The chemical problem at this site is a mixed surface: aromatic and aliphatic side chains lie among charged ones, on helices and on loops with exposed backbone. The target is a bacterial DUF3168 domain-containing protein, and the binder is a nanobody, numbered sequentially along its chain. Every structure and binding outcome here comes from computation, not experiment.

Target: MIELTLCTWLRELPGVISVVPNVFAISLPETELFPALRVSRISNTLGQTFDGLTGEETATIQIDYWAKQVDEIKAIKKVLITFFNELSSNQESILSVHNLREQPSYEPKSKAFKQTLELTISYKL

Starting nanobody: QVQLVESGGGLVQAGGSLRLSCAASGSISRILAMGWYRQAPGKERELVAAIYRSGLTQYADSVKGRFTISRDNAKNTVYLQMNSLKPEDTAVYYCNFILLSGGSISSLGKKYWGKGTPVTVSS

Structure prediction before any mutation:
């Protein structure tokens, strides 16, 4: 599952855990731990031709991230943008990364800033 | 195959400086990140500094303002300038490269580690 792979890659990047210690796939724990990041797969499409499946997949990914401070949000965003730019340019299994959209918000119950980054990623299975 | 060779470690008095170097050789694909980790006896390996292909740097809080990571992309070499050294900086220092390579979707790229270079800071 691409969202699990992305979480694994994010945790293994140098210094990511210092910026966002809590990286989750799919669901958050019951206890709020900030800064935090969640990777979700909203949808996916298997590649297909008249000759059958191509062995490629296109997924819509949502990344939610939260922090108590605005400068922490900026730091997490910088890491995410750096990561996805490197994927789009030279990972052989990653065919493309595009349609990056961002939606800012504020989480009133947790009193945390929240950002949502959406993107489309195409990759070989 | 990629091999990493660290150099520049040794014994130094507190307040002194060292410069670590780590050169990569072999089939060097596109480098995502280069970094320095350290491990003191009885402790887990911890990140000291990293530099991404984009130029973005990350530092452990304990070394900010004292250590500077830099690179020479033409030589596939990463450096760590360590100033104002403290006895607490005593550890084996390892370099790490993450190379973007053609792999399965399960792997971002290949991680390579050096053998480590000891640094001892005496009081």
């Amino acid at each position: 599952m691409i969202e699990l792979t992305l979480c694994t890659w994010l945790r293994e990047l140098p210094g990511v855990i210092s910026v966002v210690p809590n990286v989750f796939a799919i669901s958050l724990p019951e206890t709020e731990l900030f800064p935090a990041l969640r990777v979700s797969r909203i949808s996916n499409t298997l590649g297909q031709t008249f000759d059958g499946l191509t062995g490629e997949e296109t997924a819509t990914i949502q990344i939610d991230y939260w922090a108590k401070q605005v400068d922490e949000i900026k730091a997490i965003k910088k890491v995410l943008i750096t990561f996805f730019n490197e994927l789009s340019s030279n990972q052989e299994s990653i065919l493309s990364v595009h349609n990056l959209r961002e939606q800012p918000s504020y989480e009133p119950k947790s009193k945390a800033f929240k950002q949502t980054l959406e993107l489309t990623i195409s990759y070989k299975l | 195959q990629v091999q990493l060779v660290e150099s520049g470690g040794g014994l130094v008095q507190a307040g002194g400086s060292l410069r670590l170097s780590c050169a990569a050789s072999g089939s060097i694909s596109r480098i995502l990140a280069m970094g320095w980790y350290r491990q003191a006896p009885g402790k887990e390996r911890e990140l000291v500094a990293a530099i991404y292909r984009s130029g973005l740097t990350q530092y452990a809080d304990s070394v900010k303002g004292r250590f500077t990571i830099s690179r020479d992309n033409a030589k596939n070499t990463v450096y760590l300038q360590m100033n104002s050294l403290k006895p607490e900086d005593t550890a084996v220092y390892y370099c790490n490269f993450i190379l973007l390579s053609g792999g399965s979707i399960s792997s971002l790229g290949k991680k390579y580690w050096g053998k480590g270079t000891p640094v001892t800071v005496s009081s």

In the starting model, binder A33, L47, A50, Y52 and I98 surround target P14, while I105 and L108 of CDR3 reach target W9.

Trial 1 makes three changes in CDR3: I98L, L100F and S104P. The predicted outcome is an improvement, and all three carry forward. Position 98 moves from target P14 to L13. The ring at 100 keeps target N90 and exchanges E86 for Q91 and E92, plausibly because a flat face suits this loop. P104 has no lasting contact. Elsewhere, binder R53 trades its salt bridge with target E86 for a hydrogen bond to N90.

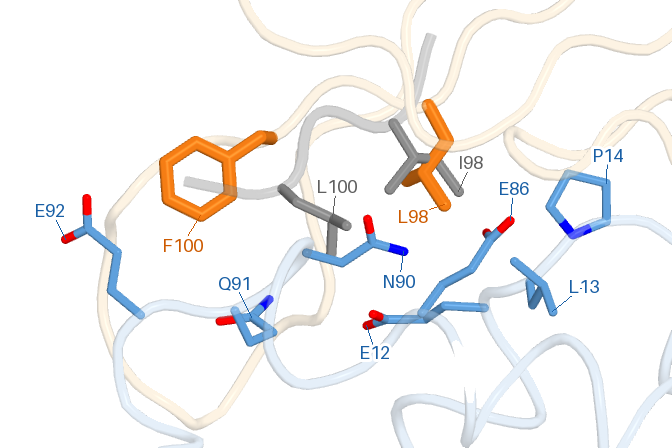
L100F and I98L near target L13, P14 and N90–E92, with old side chains gray, new ones orange and target residues blue. Here and below, any dashes link polar atoms that lie close in one sampled model; some don't hold up in repeat predictions, and the text doesn't count them.

In trial 2, owing to S107Y, G109Y and K111N, the modelled complex weakens sharply against the running best, and no reliable pose emerges. Binder S107 had backbone hydrogen bonds to target W9 and Q91, and K111 lay against E12. Two added tyrosines may crowd this stretch of CDR3.

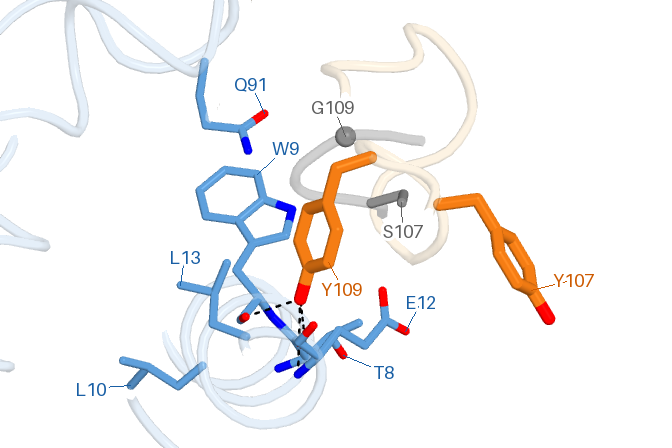
S107Y and G109Y with target W9, E12, L13 and Q91.

Trial 3 compares L32Y, F100Y and L108T with the running best: predicted binding is far worse, with the pose uncertain. Binder L32 and F100 both touched target N90, and L108 covered W9, L13 and F83. Threonine offers that nonpolar patch less surface, and the tyrosine hydroxyls may lack partners.

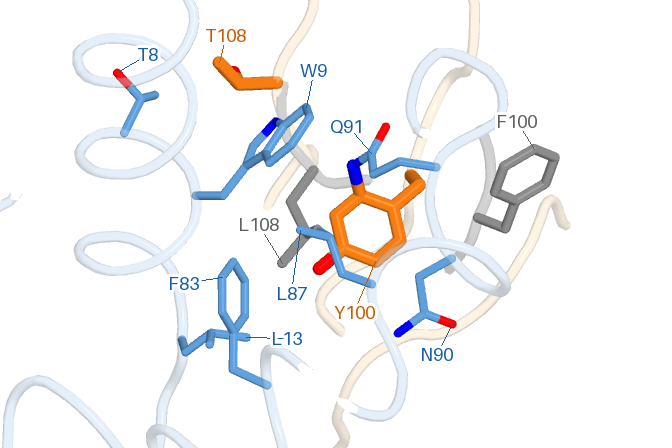
L108T and F100Y with target W9, L13, F83 and N90.

Trial 4, on G102S and G109L: predicted binding goes up, and both changes stay. Binder G109 only grazed target E12 and Q91, whereas leucine rests on W9 and F83, a natural match for aromatic rings. S102 just brushes target E92. The pose also shifts, bringing binder L32 onto target F83 and E86, so the gain may extend beyond the changed residues.

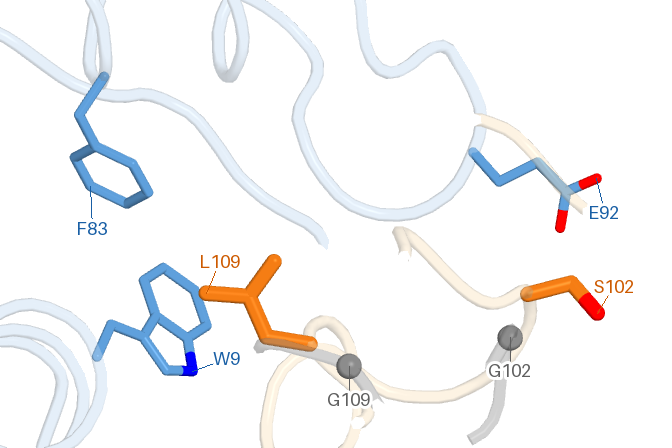
G109L and G102S with target W9, F83 and E92.

For the binder carrying L98E and K111V in trial 5, predicted association is strongly disfavored relative to the running best. Valine gives up the salt bridge that K111 makes with target E12. Glutamate at 98 keeps target L13 and adds P14, but burying a charge there is probably costly. Binder A33, L47 and A50 all lose target P14.

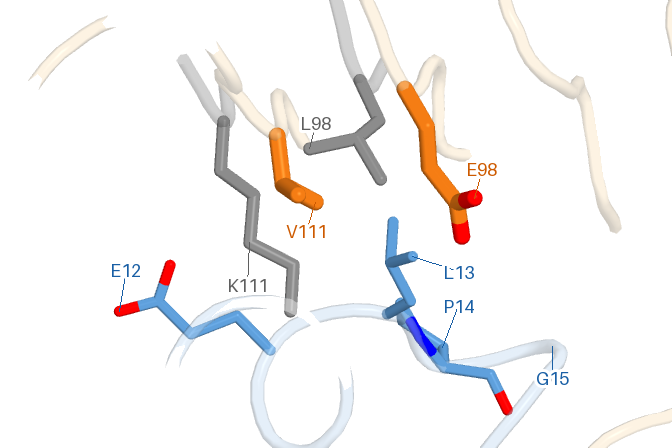
L98E and K111V with target E12, L13 and P14.

Trial 6 introduces R53T, L56N, P104I and L108K. The predicted outcome is a steep decline. Binder I104 gains contact with target I2, W9, S93 and I94, but K108 largely leaves the W9 and I94 surface that leucine covered. In CDR2, N56 loses target K78 and V79, and T53 drops the salt bridge to E86 that the running best has regained. These losses may outweigh the new packing.

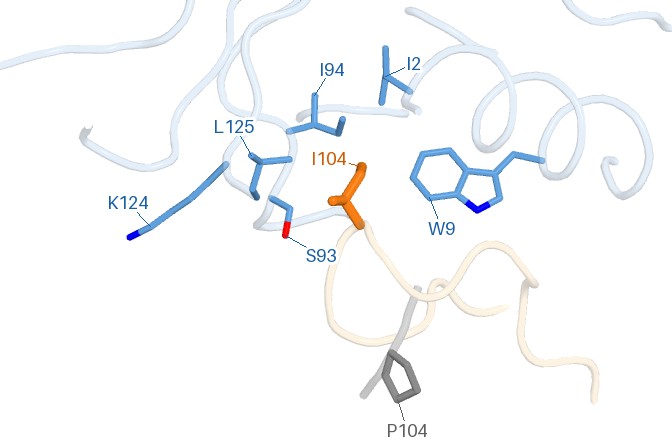
P104I near target I2, W9, S93 and I94, with the old binder laid onto the new pose.

With Y52A, S54G and P104H in trial 7, the modelled complex weakens greatly and cannot be placed with confidence. Binder S54 and P104 had only marginal contacts. Y52 lay against target P14 and T82 and hydrogen-bonded to the P14 backbone, so losing its ring and hydroxyl is the likeliest cause.

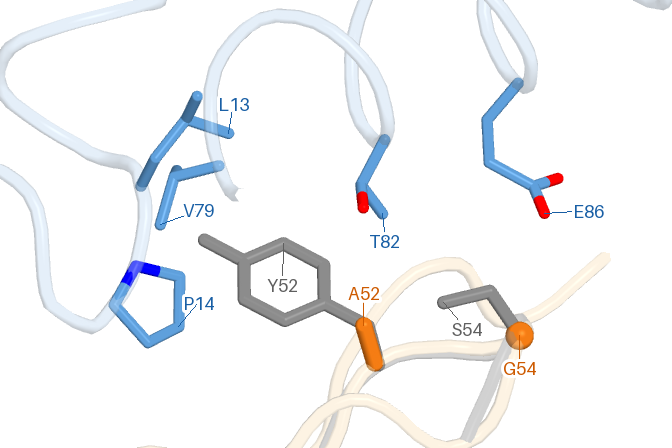
Y52A and S54G near target P14, T82 and E86, with the variant laid onto the earlier pose.

Trial 8 sets Y52K, S102N, G103A and L108R against the running best: much worse in prediction, with no dependable pose. The binder again loses Y52, and arginine brings a charge to where L108 met target W9 and I94. Alanine might also disturb the backbone hydrogen bond from binder G103 to target S93.

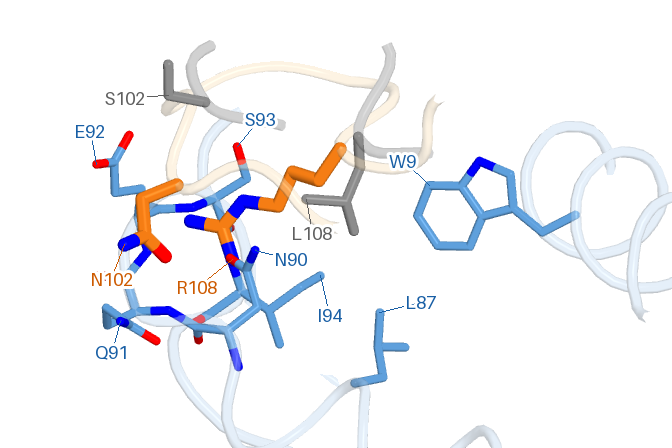
L108R and S102N near target W9, E92 and I94, with the variant laid onto the earlier pose.

Trial 9, on S102D, L109S and K111L: expected binding falls a long way, and the pose is unresolved. Serine cannot cover target W9 and F83 as L109 does, leucine cannot pair with target E12, and aspartate may repel target E92. Any of these could contribute.

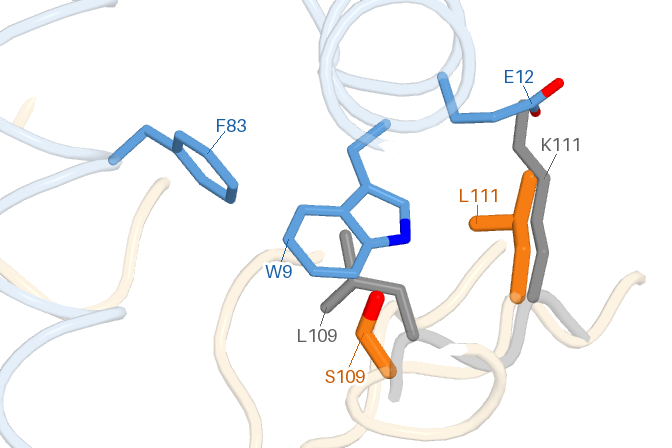
L109S and K111L near target W9, E12 and F83, with the variant laid onto the earlier pose.

For the binder carrying R30H, R53F and L56P in trial 10, modelled association falls far below the running best. H30 in CDR1 and F53 both settle against target N90, and the salt bridge to E86 disappears. P56 retains target T82 but loses K78 and V79, and binder L32 leaves target F83. New hydrogen bonds from binder S54 to target E86 apparently do not compensate.

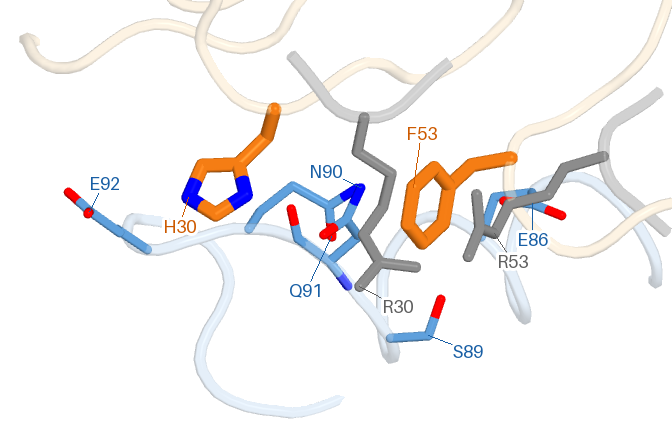
R30H and R53F with target E86 and N90.

Trial 11 changes CDR3 by F100G, S102P, I105L and K111R. The predicted outcome is a large decline, without a trustworthy pose. Glycine removes the ring that now lies on target E86 and L87. The changes at 105, against target W9, S93, I94 and Y123, and at 111, beside E12, are conservative, and their effects cannot be separated from the rest.

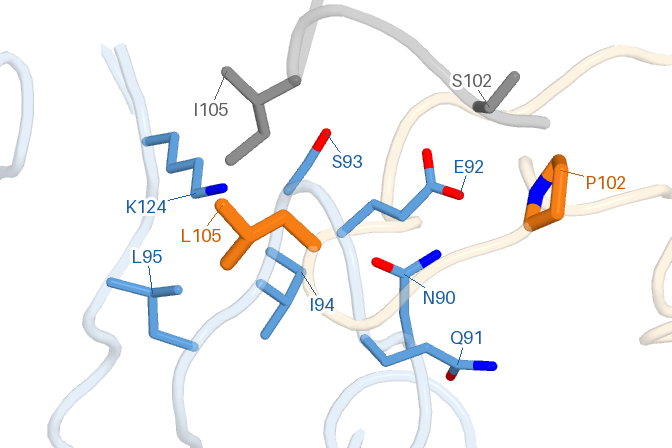
I105L and S102P near target E92, S93 and I94, with the variant laid onto the earlier pose.

Owing to L32I, R53Y and I105G in trial 12, the complex is predicted to weaken severely, and its geometry is uncertain. Glycine strips away the side chain that met target W9, I94 and Y123, probably leaving a gap. The binder's contacts with target F83 and E86, through L32 and R53, are also at stake.

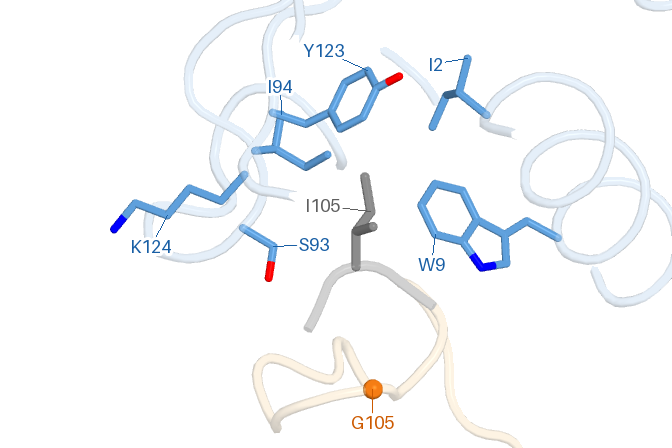
I105G near target W9, I94 and Y123, with the variant laid onto the earlier pose.

Trial 13 compares Y52A, R53S, L56V and S102V with the running best: computed binding is far poorer, and no pose is convincing. CDR2 loses its ring on target P14 and its charge at E86, while valine shortens the reach toward K78 and V79.

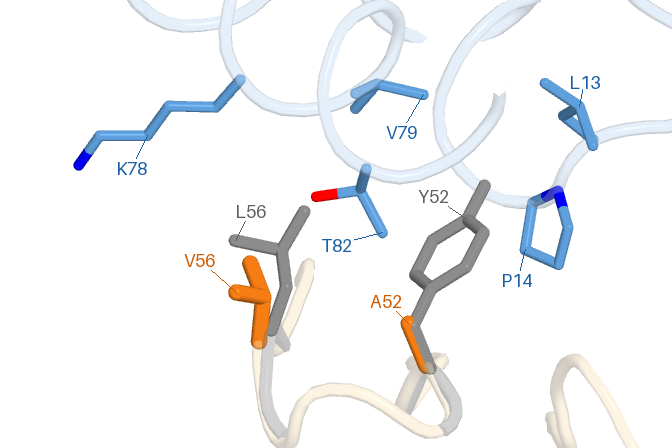
Y52A and L56V near target P14, K78, V79 and T82, with the variant laid onto the earlier pose.

Trial 14, on L32I, L56G and L109Y: predicted binding drops heavily, leaving the pose in doubt. Glycine removes the binder's side chain from target K78, V79 and T82. Isoleucine and tyrosine may also fit around target F83 less well than the two leucines.

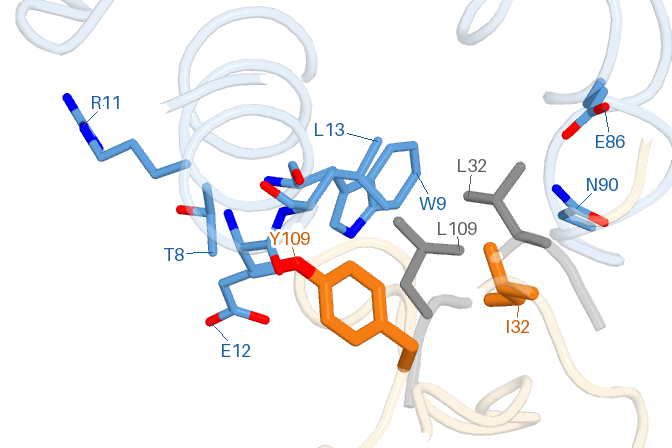
L109Y and L32I with target W9, L13 and E86.

For the binder carrying R53S, S54A, Q58L and L108P in trial 15, predicted association is favored over the running best, and all four are kept. Position 58 moves from target G15 to V79, a good nonpolar pairing. A54 meets target E86, binder F100 gains target F83, and binder S101 makes a backbone hydrogen bond to target Q91. Yet S53 loses the salt bridge and P108 only skims target W9, so neither R53 nor L108 is indispensable.

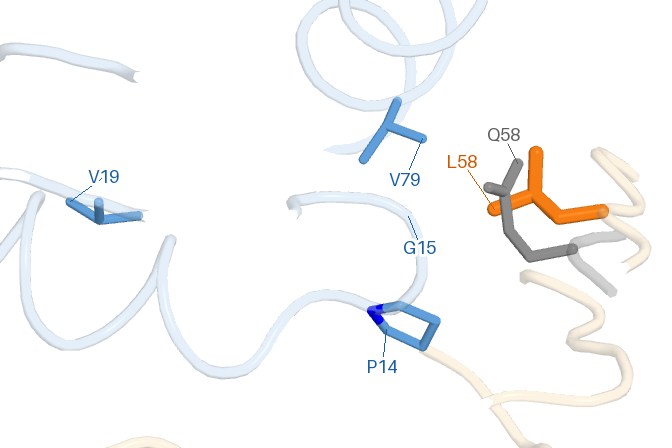
Q58L with target P14, G15 and V79.

This last design is the overall best, with a confidently modelled interface and predicted binding far better than the start.

Final nanobody: QVQLVESGGGLVQAGGSLRLSCAASGSISRILAMGWYRQAPGKERELVAAIYSAGLTLYADSVKGRFTISRDNAKNTVYLQMNSLKPEDTAVYYCNFLLFSSGPISSPLKKYWGKGTPVTVSS

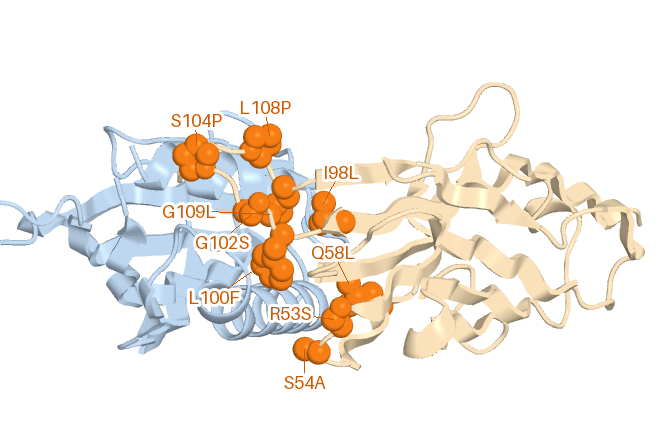
The final complex, target pale blue and binder pale orange, with side chains that differ from the start as orange spheres.

Because changes always come in groups, the lessons for single positions are inferences. The predictions favor a largely nonpolar binder surface: Y52 on target P14, leucines at 56 and 58 on V79, L98 on L13, L32 and F100 on F83, L109 on W9, and I105 by I2 and Y123. They also favor K111 paired with target E12, and CDR3 backbone hydrogen bonds to target T5, W9 and Q91. Binder positions 53 and 108 tolerate serine and proline in the final combination. The predictions argue against shrinking binder positions 52, 56, 100 or 105, replacing L109 with serine or tyrosine, and placing charges at 98 or 108, beside the target's nonpolar patches.